Recognition of a TonB C-terminal domain by an antibody Fv

The target was a TonB C-terminal domain-containing protein from unclassified Candidatus Rokubacteria, and the sequence used may be one domain of it.

Target sequence: MAGTRHTALAAPTPAPAESGAAYGGYLAEVRRRIQEALRYPQAARRRGLSGTVQIEILIEPDGAIGGVTLATSSSHRLLDEAALDTVRRLAPTPFPADLIRRPLRVKLPVVFELR

Starting Fv, heavy and light variable domains: VH: EVQLQESGPSLVKPSQTLSLTCSVTGDSITSEYWSWIRKFPGNKLEYMGYINLGGNTVYHPSLKSRISITRDTSKNQHYLQLSSVTTEDTATYYCANRQGEYWGEGTLVTVSA VL: DIVLTQSPATLSVTPGDSVSLSCRASQSIDGALHWYQQKSHESPRLLIKYATESLSGIPSRFSGSGSGTDFTLSINSVETEDFGMYFCQQKLESISTFGGGTKLEIK

Predicted complex (target, then binder):
Amino acid sequence: MAGTRHTALAAPTPAPAESGAAYGGYLAEVRRRIQEALRYPQAARRRGLSGTVQIEILIEPDGAIGGVTLATSSSHRLLDEAALDTVRRLAPTPFPADLIRRPLRVKLPVVFELR
Amino acid sequence: EVQLQESGPSLVKPSQTLSLTCSVTGDSITSEYWSWIRKFPGNKLEYMGYINLGGNTVYHPSLKSRISITRDTSKNQHYLQLSSVTTEDTATYYCANRQGEYWGEGTLVTVSA
Amino acid sequence: DIVLTQSPATLSVTPGDSVSLSCRASQSIDGALHWYQQKSHESPRLLIKYATESLSGIPSRFSGSGSGTDFTLSINSVETEDFGMYFCQQKLESISTFGGGTKLEIK
């Protein structure tokens, strides 16, 4: 049961603290930062490797990545390791003021596309 | 089972650099944030800083000019260096993972002429 | 800086008593608070994560409650092995802070 514990009456309208839906915008920003920081391994690019790595991350209340594990391989170790390394180096993404700061465990895709 | 052990000199002279090693067994140091915490006489705990999964560091602002936390992944060790020490740096020093689940035994470091 | 104030500083009890230890934050930390026990000559031991989260291997007599600025560690029926220091730690900031501790001692 993930409810809001604050100002439900007469308060400014924060995003509701219900389940994971309230964190959609925050998690989209985390995904955006991961994709921006992602570097395509040169060896993988030369071999034409592409795919999606599913990772599971723990986000701590300060916005730091507290842990990352491989949930589903892209079938390419080079891509899997690049995704994990990118997330391991990610700077904290602070929670916006209207969200309760709490640990989040989520799965996210990391996409490698040849362009 | 994860185990942590601090090592280094127990006595350091003022103005010198305090250097400690945390040896980790039972897990890879790249899977955790690793922290240094110290306990002063009088039971006051101070969180000194951490090294994250990717090797980036964050330090307590009051220590930022004097502290360095580093790691050697091949030895599965992380390190604390604190420069320009004074007697006020006398404390028991602990390494721990950032979640606080695993702590070393702690090592008393005395700063004295 | 987020300041954590623990009270009481010392709590004298007889084994079998139930007790509550207080930690108050100078500003809201939502639920980002850990509780630790530290016995003489030992390292801190994590008892409770994120204000209320139970941990494997920690006796069920330990429980945490609270959110925002007021937090409580409850020990139901204190045992002789429970005597020692108890610390709270805020986990909201990258560089966390600890409370000053509560000493639980035998009456």

The site centred on a loop bearing E60, P61 and D62, which ran through A64 and I65 into a strand at G66 to V68. It also took in the helical residues R88 and R89, the loop after them, and a loop stretch from L99 to P103.

Numbering runs sequentially along each chain shown, not by an antibody scheme. Antibody residues are marked heavy or light, and unmarked residues belong to the target. Each design was made from and compared with the parent, the best design up to that point. All structures and outcomes were computed for the binding interface, and none was measured.

1. Predicted binding by the variant with heavy R98H and Q99R trailed that of the parent. In CDR-H3, heavy R98 had formed salt bridges with the target's E60 and D62, whereas histidine only grazed D62. Heavy R99 gave up the glutamine's hydrogen bond to E60, lying against that residue and bonding to the G66 backbone. Weaker charge pairing may have been the cost, though the swaps were not separated.

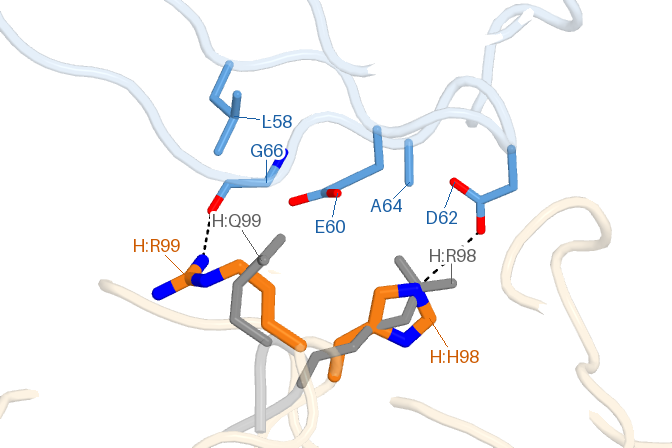
Heavy R98H and Q99R near the target's E60, D62 and G66, with old side chains gray, new ones orange and target residues blue. Each close-up shows one of several predicted models, with close polar atoms joined by dashes; the text counts only contacts that most of the models share.

2. Heavy L53M, heavy Q99R and light L92Y, when placed in the parent, shifted predicted binding favorably. The pose moved, and in CDR-H2 the flexible methionine reached I65 and V68 while keeping the leucine's contact with R88. Heavy R99 bonded to the G66 backbone. In CDR-L3, light Y92 left P61 but stayed against R101 and added a backbone hydrogen bond to it, although light D30 lost its salt bridge there. No single swap could be credited, and all three were carried forward.

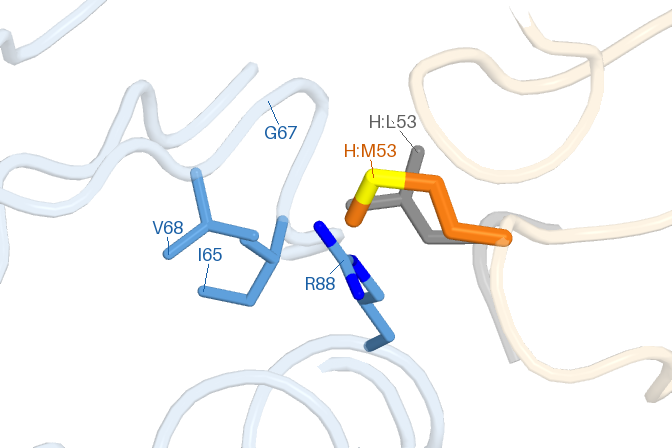
Heavy L53M beside the target's I65, G67, V68 and R88, with the old binder laid onto the new pose.

3. With heavy N52L and light K91Y in place, the parent was predicted to remain by far the better binder. Heavy N52 had only brushed R88 to L90, and leucine rested against P92 instead. Light Y91 met P61 but could not replace the lysine's salt bridge to E60. As the pose shifted, heavy R98 also lost its bridge to E60, so the new nonpolar contacts probably came at the expense of charge pairing.

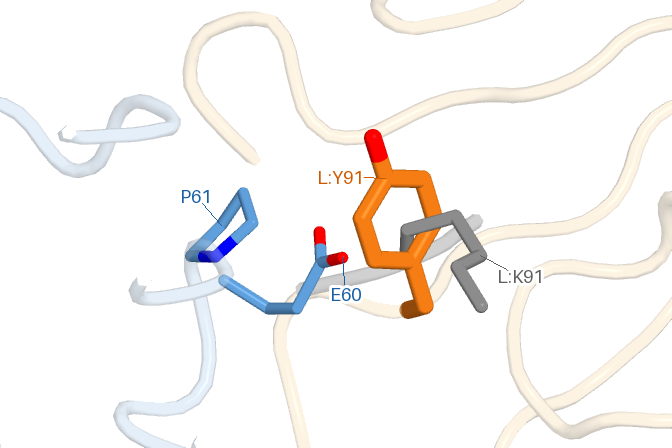
Light K91Y beside the target's E60 and P61.

4. The variant with heavy N56E and light Y92K was assessed, and the computed verdict was strongly detrimental. Heavy E56 exchanged a hydrogen bond to the R89 backbone for a salt bridge with that arginine. Light K92 still lay along R101, but lost the backbone hydrogen bond and brought like charges together. That repulsion may have outweighed the new bridge.

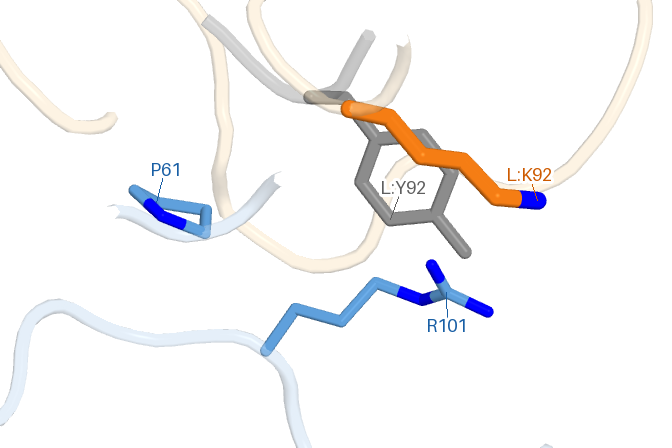
Light Y92K beside the target's P61 and R101.

5. On this prediction, heavy T30E, heavy M53Q and light D30Y made binding weaker. In CDR-H1, heavy E30 gained a salt bridge to R88, while heavy Q53 gave up the methionine's contacts with I65 and V68. In CDR-L1, light Y30 kept I100 but lost the hydrogen bond to the R101 backbone. The pose shifted, and heavy G54 lost its backbone bond to R88. Again, a new salt bridge apparently failed to cover losses elsewhere.

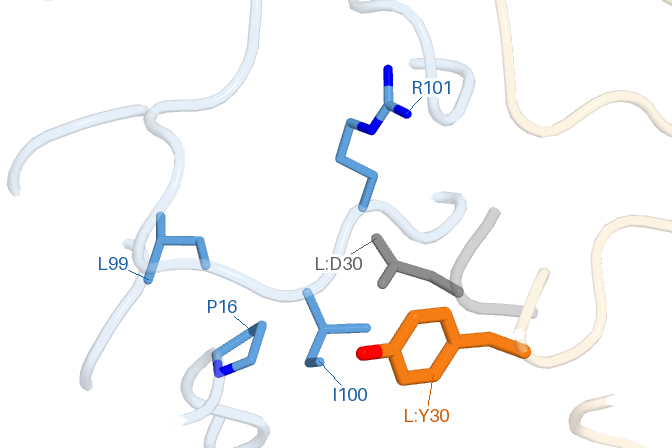
Light D30Y beside the target's L99, I100 and R101.

6. The likely effect of heavy Y50P was that binding became neither stronger nor weaker. This CDR-H2 tyrosine had only skimmed D62 and P92, and proline made no lasting contact. The pose moved and heavy Y33 lost its hydrogen bond to the I65 backbone, suggesting that neither the ring nor that bond was essential. The swap was not kept.

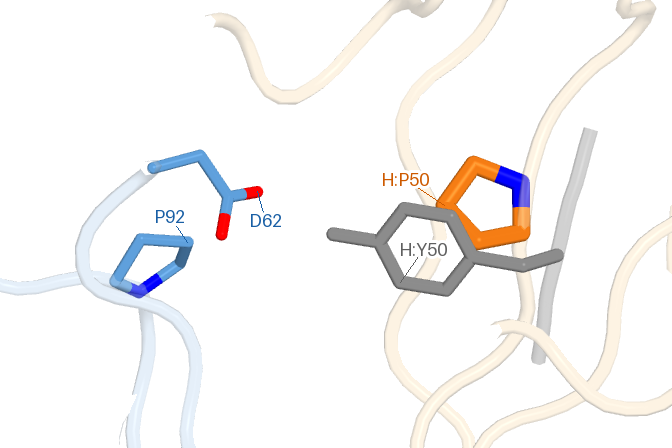
Heavy Y50P near the target's D62 and P92.

7. Predicted binding by the variant with heavy N56H, light Y50P and light L55F fell far below that of the parent. Heavy H56 touched A91 in place of the asparagine's bond to the R89 backbone. In CDR-L2, light Y50 had covered both P61 and P103, but proline reached only P103, and the pose shifted. Light position 55 made no steady contact with either side chain, so the other two swaps were the likelier causes.

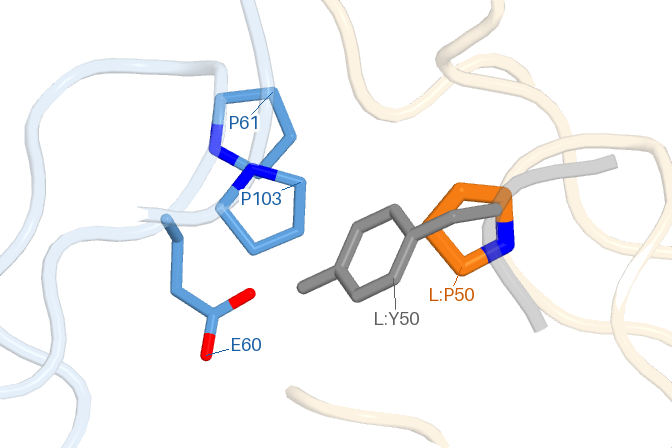
Light Y50P beside the target's E60, P61 and P103.

8. Heavy V58L and R98H, when introduced into the parent, moved predicted binding in a favorable direction. Heavy position 58 stayed clear of the target. Heavy H98 replaced the arginine's salt bridges with a hydrogen bond to D62, and heavy R99 settled against E60. The same histidine and arginine had fared poorly in design 1, where histidine hardly reached D62, so their value seemed to depend on the surrounding residues. Both swaps were carried forward, their separate shares unknown.

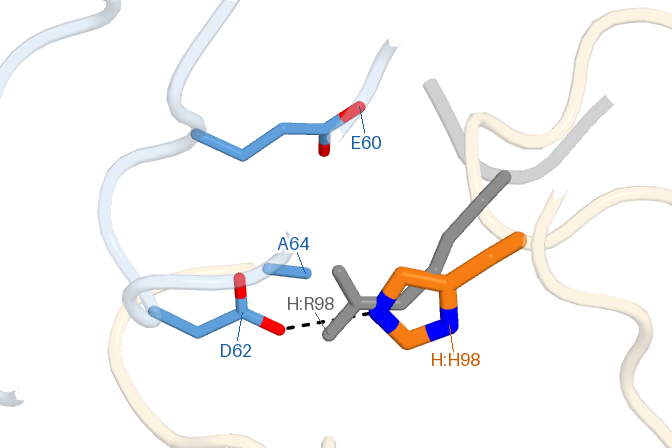
Heavy R98H beside the target's E60, D62 and A64.

9. With heavy Y33Q, light D30E and light Y92R, the parent was expected to stay much the better binder. Heavy Q33 kept the bond to the I65 backbone but lost the ring's packing against A64, I65 and P92. Light E30 lost the aspartate's hold on I100 and the R101 backbone. Light R92, like the earlier lysine, set a positive charge beside R101. New backbone bonds from heavy N52 and N56 in the shifted pose evidently did not compensate.

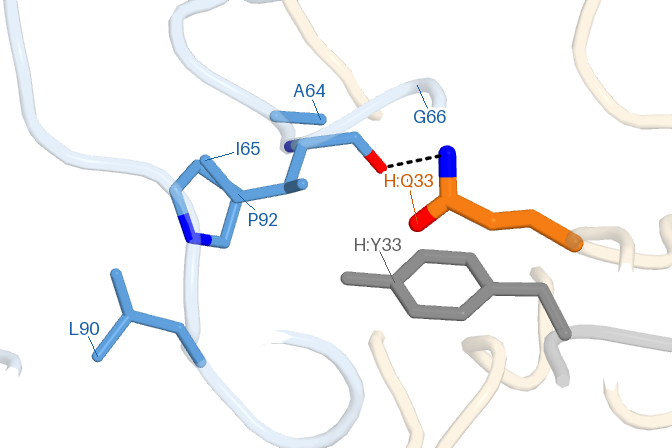
Heavy Y33Q beside the target's A64, I65 and P92.

10. For the variant with heavy G54W, light E93R and light S94V, the computed verdict was severely detrimental. No reliable placement on the target emerged, so only the old contacts offered clues. The two light residues had merely skirted D62, whereas heavy G54 had bonded backbone to backbone with R88. So close an approach might leave no room for tryptophan, but the swap was not tested alone.

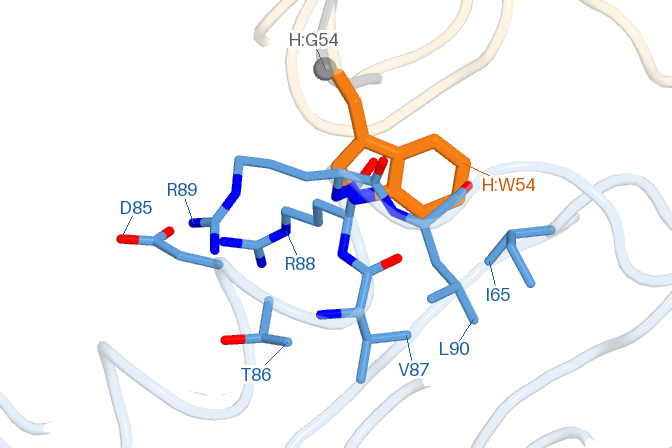
Heavy G54W near the target's V87, R88 and R89, with the variant laid onto the earlier design's pose.

11. On this prediction, heavy M53H and light Y92M made binding much weaker. Histidine retained the contacts with I65 and R88 and added a hydrogen bond to the R88 backbone. Light M92 stayed against R101 but lost its backbone bond, and the pose moved. These modest changes did not fully explain so large a decline.

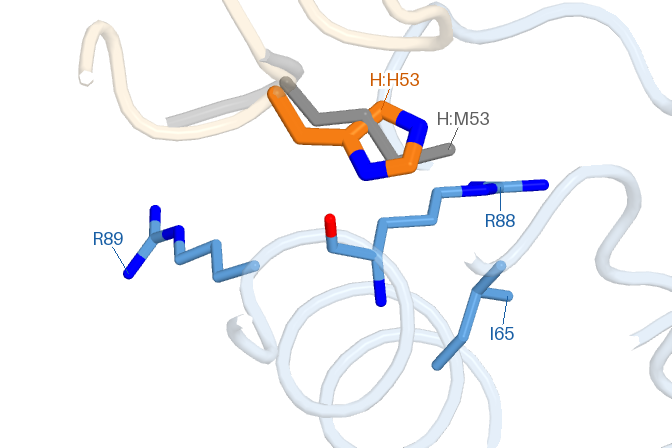
Heavy M53H beside the target's I65, R88 and R89, with the old binder laid onto the new pose.

12. The likely effect of light G31V, Y50D and K91N was far weaker binding. The complex could not be modelled with confidence. In this parent, light G31 and K91 had made only glancing contacts, while light Y50 lay against P61 and P103. Aspartate would remove that aromatic surface and bring negative charge near E60, a plausible but unisolated cause.

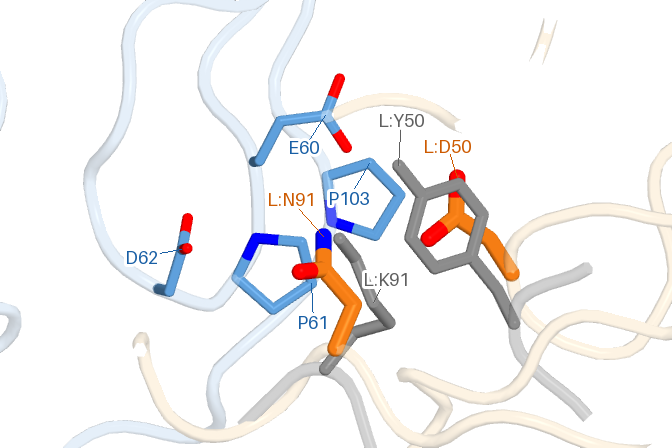
Light Y50D and K91N near the target's E60, P61, D62 and P103.

13. Predicted binding by the light Y92W variant lagged far behind that of the parent. Tryptophan preserved both the packing and the backbone hydrogen bond at R101, and contacts were even gained elsewhere, so the contacts did not explain the result. This single swap did show that another aromatic ring was not an automatic substitute for tyrosine.

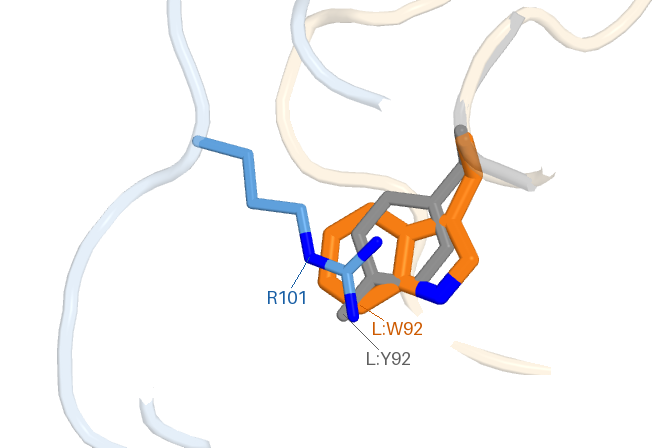
Light Y92W beside the target's R101, with the old binder laid onto the new pose.

14. Heavy Y33P, when placed in the parent, changed predicted binding for the better. Proline gave up the tyrosine's contacts with A64, I65 and P92, including the backbone bond, and sat against G66. Around it, heavy M53 also reached G66, heavy N56 bonded to the R89 backbone, and heavy R99 formed a salt bridge with E60. The compact, rigid residue may have let its neighbours seat more closely. The swap was carried forward.

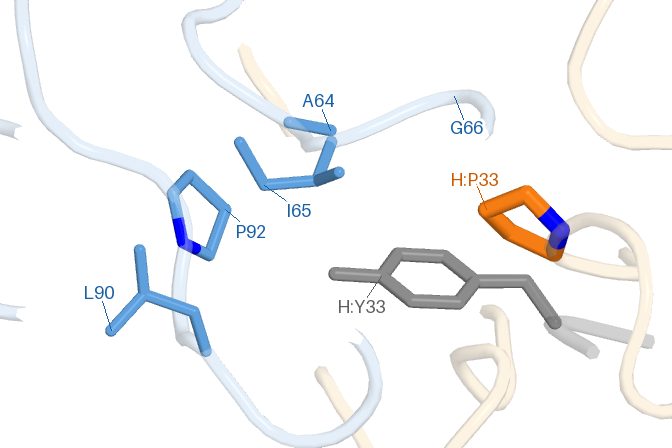
Heavy Y33P beside the target's A64, I65, G66 and P92.

15. With heavy R99D, the parent was predicted to be the better binder by a wide margin. Arginine had lain against the target's L58 and E60, paired with the E60 carboxylate and bonded to the G66 backbone. Aspartate lost all of this, and the Fv adopted a different pose that left it near another acid, the target's E56. A short, negative side chain appeared ill suited to this acidic surface.

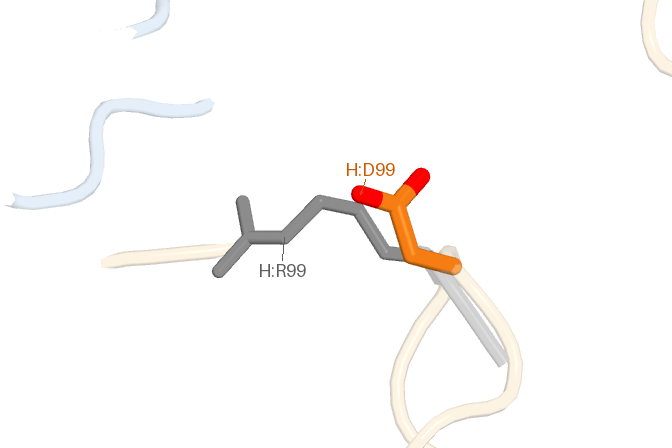
Heavy R99D, with the old binder laid onto the new pose and no target residue close enough to be drawn.

16. The variant with heavy P33I and N52I drew a computed verdict of detrimental. Heavy I33 made only faint contact with A64 to G66. The amide of heavy N52 had hydrogen-bonded to the backbone of R88, R89 and L90, which isoleucine could not do, and it simply leaned on R89. Heavy N56 lost its backbone bond too, suggesting that this exposed main chain was better served by polar partners.

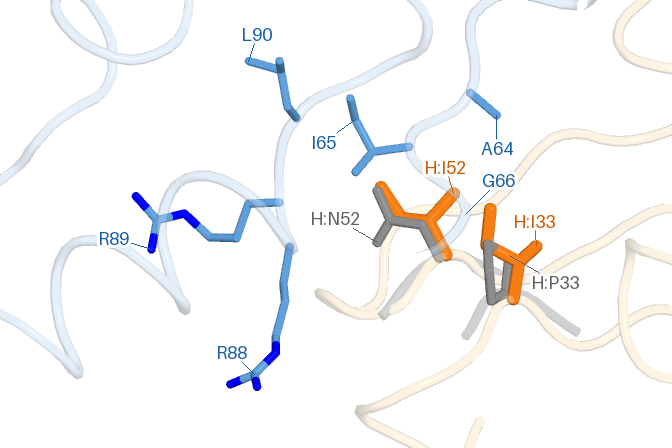
Heavy P33I and N52I beside the target's A64 to G66 and R88 to L90.

17. On this prediction, heavy N52T, heavy G54R and light D30Y made binding far weaker. No dependable pose was found. All three original residues had bonded to target backbone: heavy N52 at R88 to L90, heavy G54 at R88 and light D30 at R101. Disturbing them together probably removed too much support, though blame could not be apportioned.

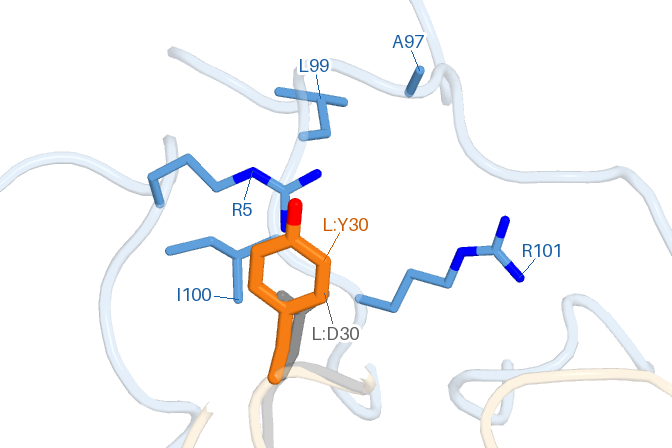
Light D30Y near the target's R5, I100 and R101, with the variant laid onto the earlier design's pose.

18. The likely effect of light D30Y alone was that binding became much weaker. Aspartate had formed a salt bridge with R5, touched I100 and bonded to the R101 backbone. Tyrosine kept only the I100 contact, pointing to the small carboxylate as the useful feature. This swap could have contributed to the declines in designs 5 and 17.

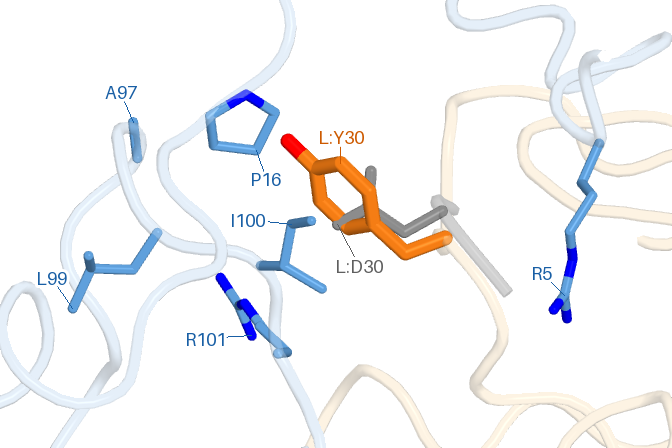
Light D30Y beside the target's R5, I100 and R101.

The best design overall was design 14, which carried heavy Y33P, L53M, V58L, R98H and Q99R together with light L92Y. Its interface was modelled with confidence, and it was predicted to bind far better than the starting Fv.

Final sequence: VH: EVQLQESGPSLVKPSQTLSLTCSVTGDSITSEPWSWIRKFPGNKLEYMGYINMGGNTLYHPSLKSRISITRDTSKNQHYLQLSSVTTEDTATYYCANHRGEYWGEGTLVTVSA VL: DIVLTQSPATLSVTPGDSVSLSCRASQSIDGALHWYQQKSHESPRLLIKYATESLSGIPSRFSGSGSGTDFTLSINSVETEDFGMYFCQQKYESISTFGGGTKLEIK

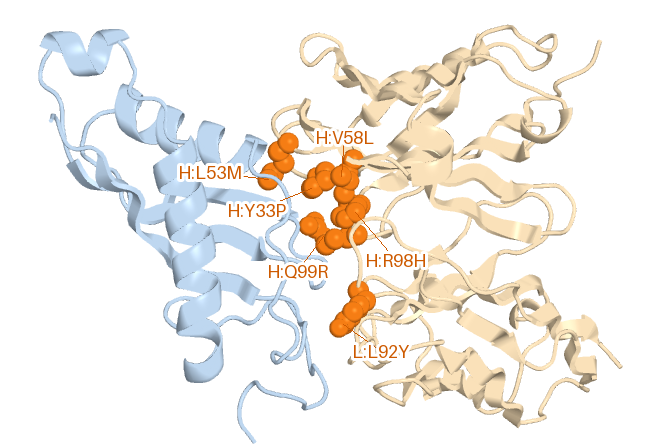
The whole final complex, with the target pale blue, the binder pale orange and side chains that differ from the start as orange spheres.

The predictions favored a binder that met the target's acidic loop with a long cation and a hydrogen-bonding partner: heavy R99 at E60 and heavy H98 at D62. Along the strand they favored compact heavy P33 against G66 and flexible, nonpolar heavy M53 spanning I65 to V68 and R88. The backbone from R88 to L90 was best served by the small amides of heavy N52 and N56, with glycine at heavy 54. On the light chain, they favored a short acid at light 30 for R5 and the R101 backbone, light Y50 over P61 and P103, and tyrosine specifically at light 92 against R101.

Single swaps argued most clearly against aspartate at heavy 99, tyrosine at light 30 and tryptophan at light 92. Combined swaps also cautioned against positive charge beside R101, bulk at heavy 54, nonpolar residues at heavy 52 and loss of the light Y50 ring. Salt bridges to R88 or R89 did not rescue predicted binding in designs that gave up packing or backbone bonds.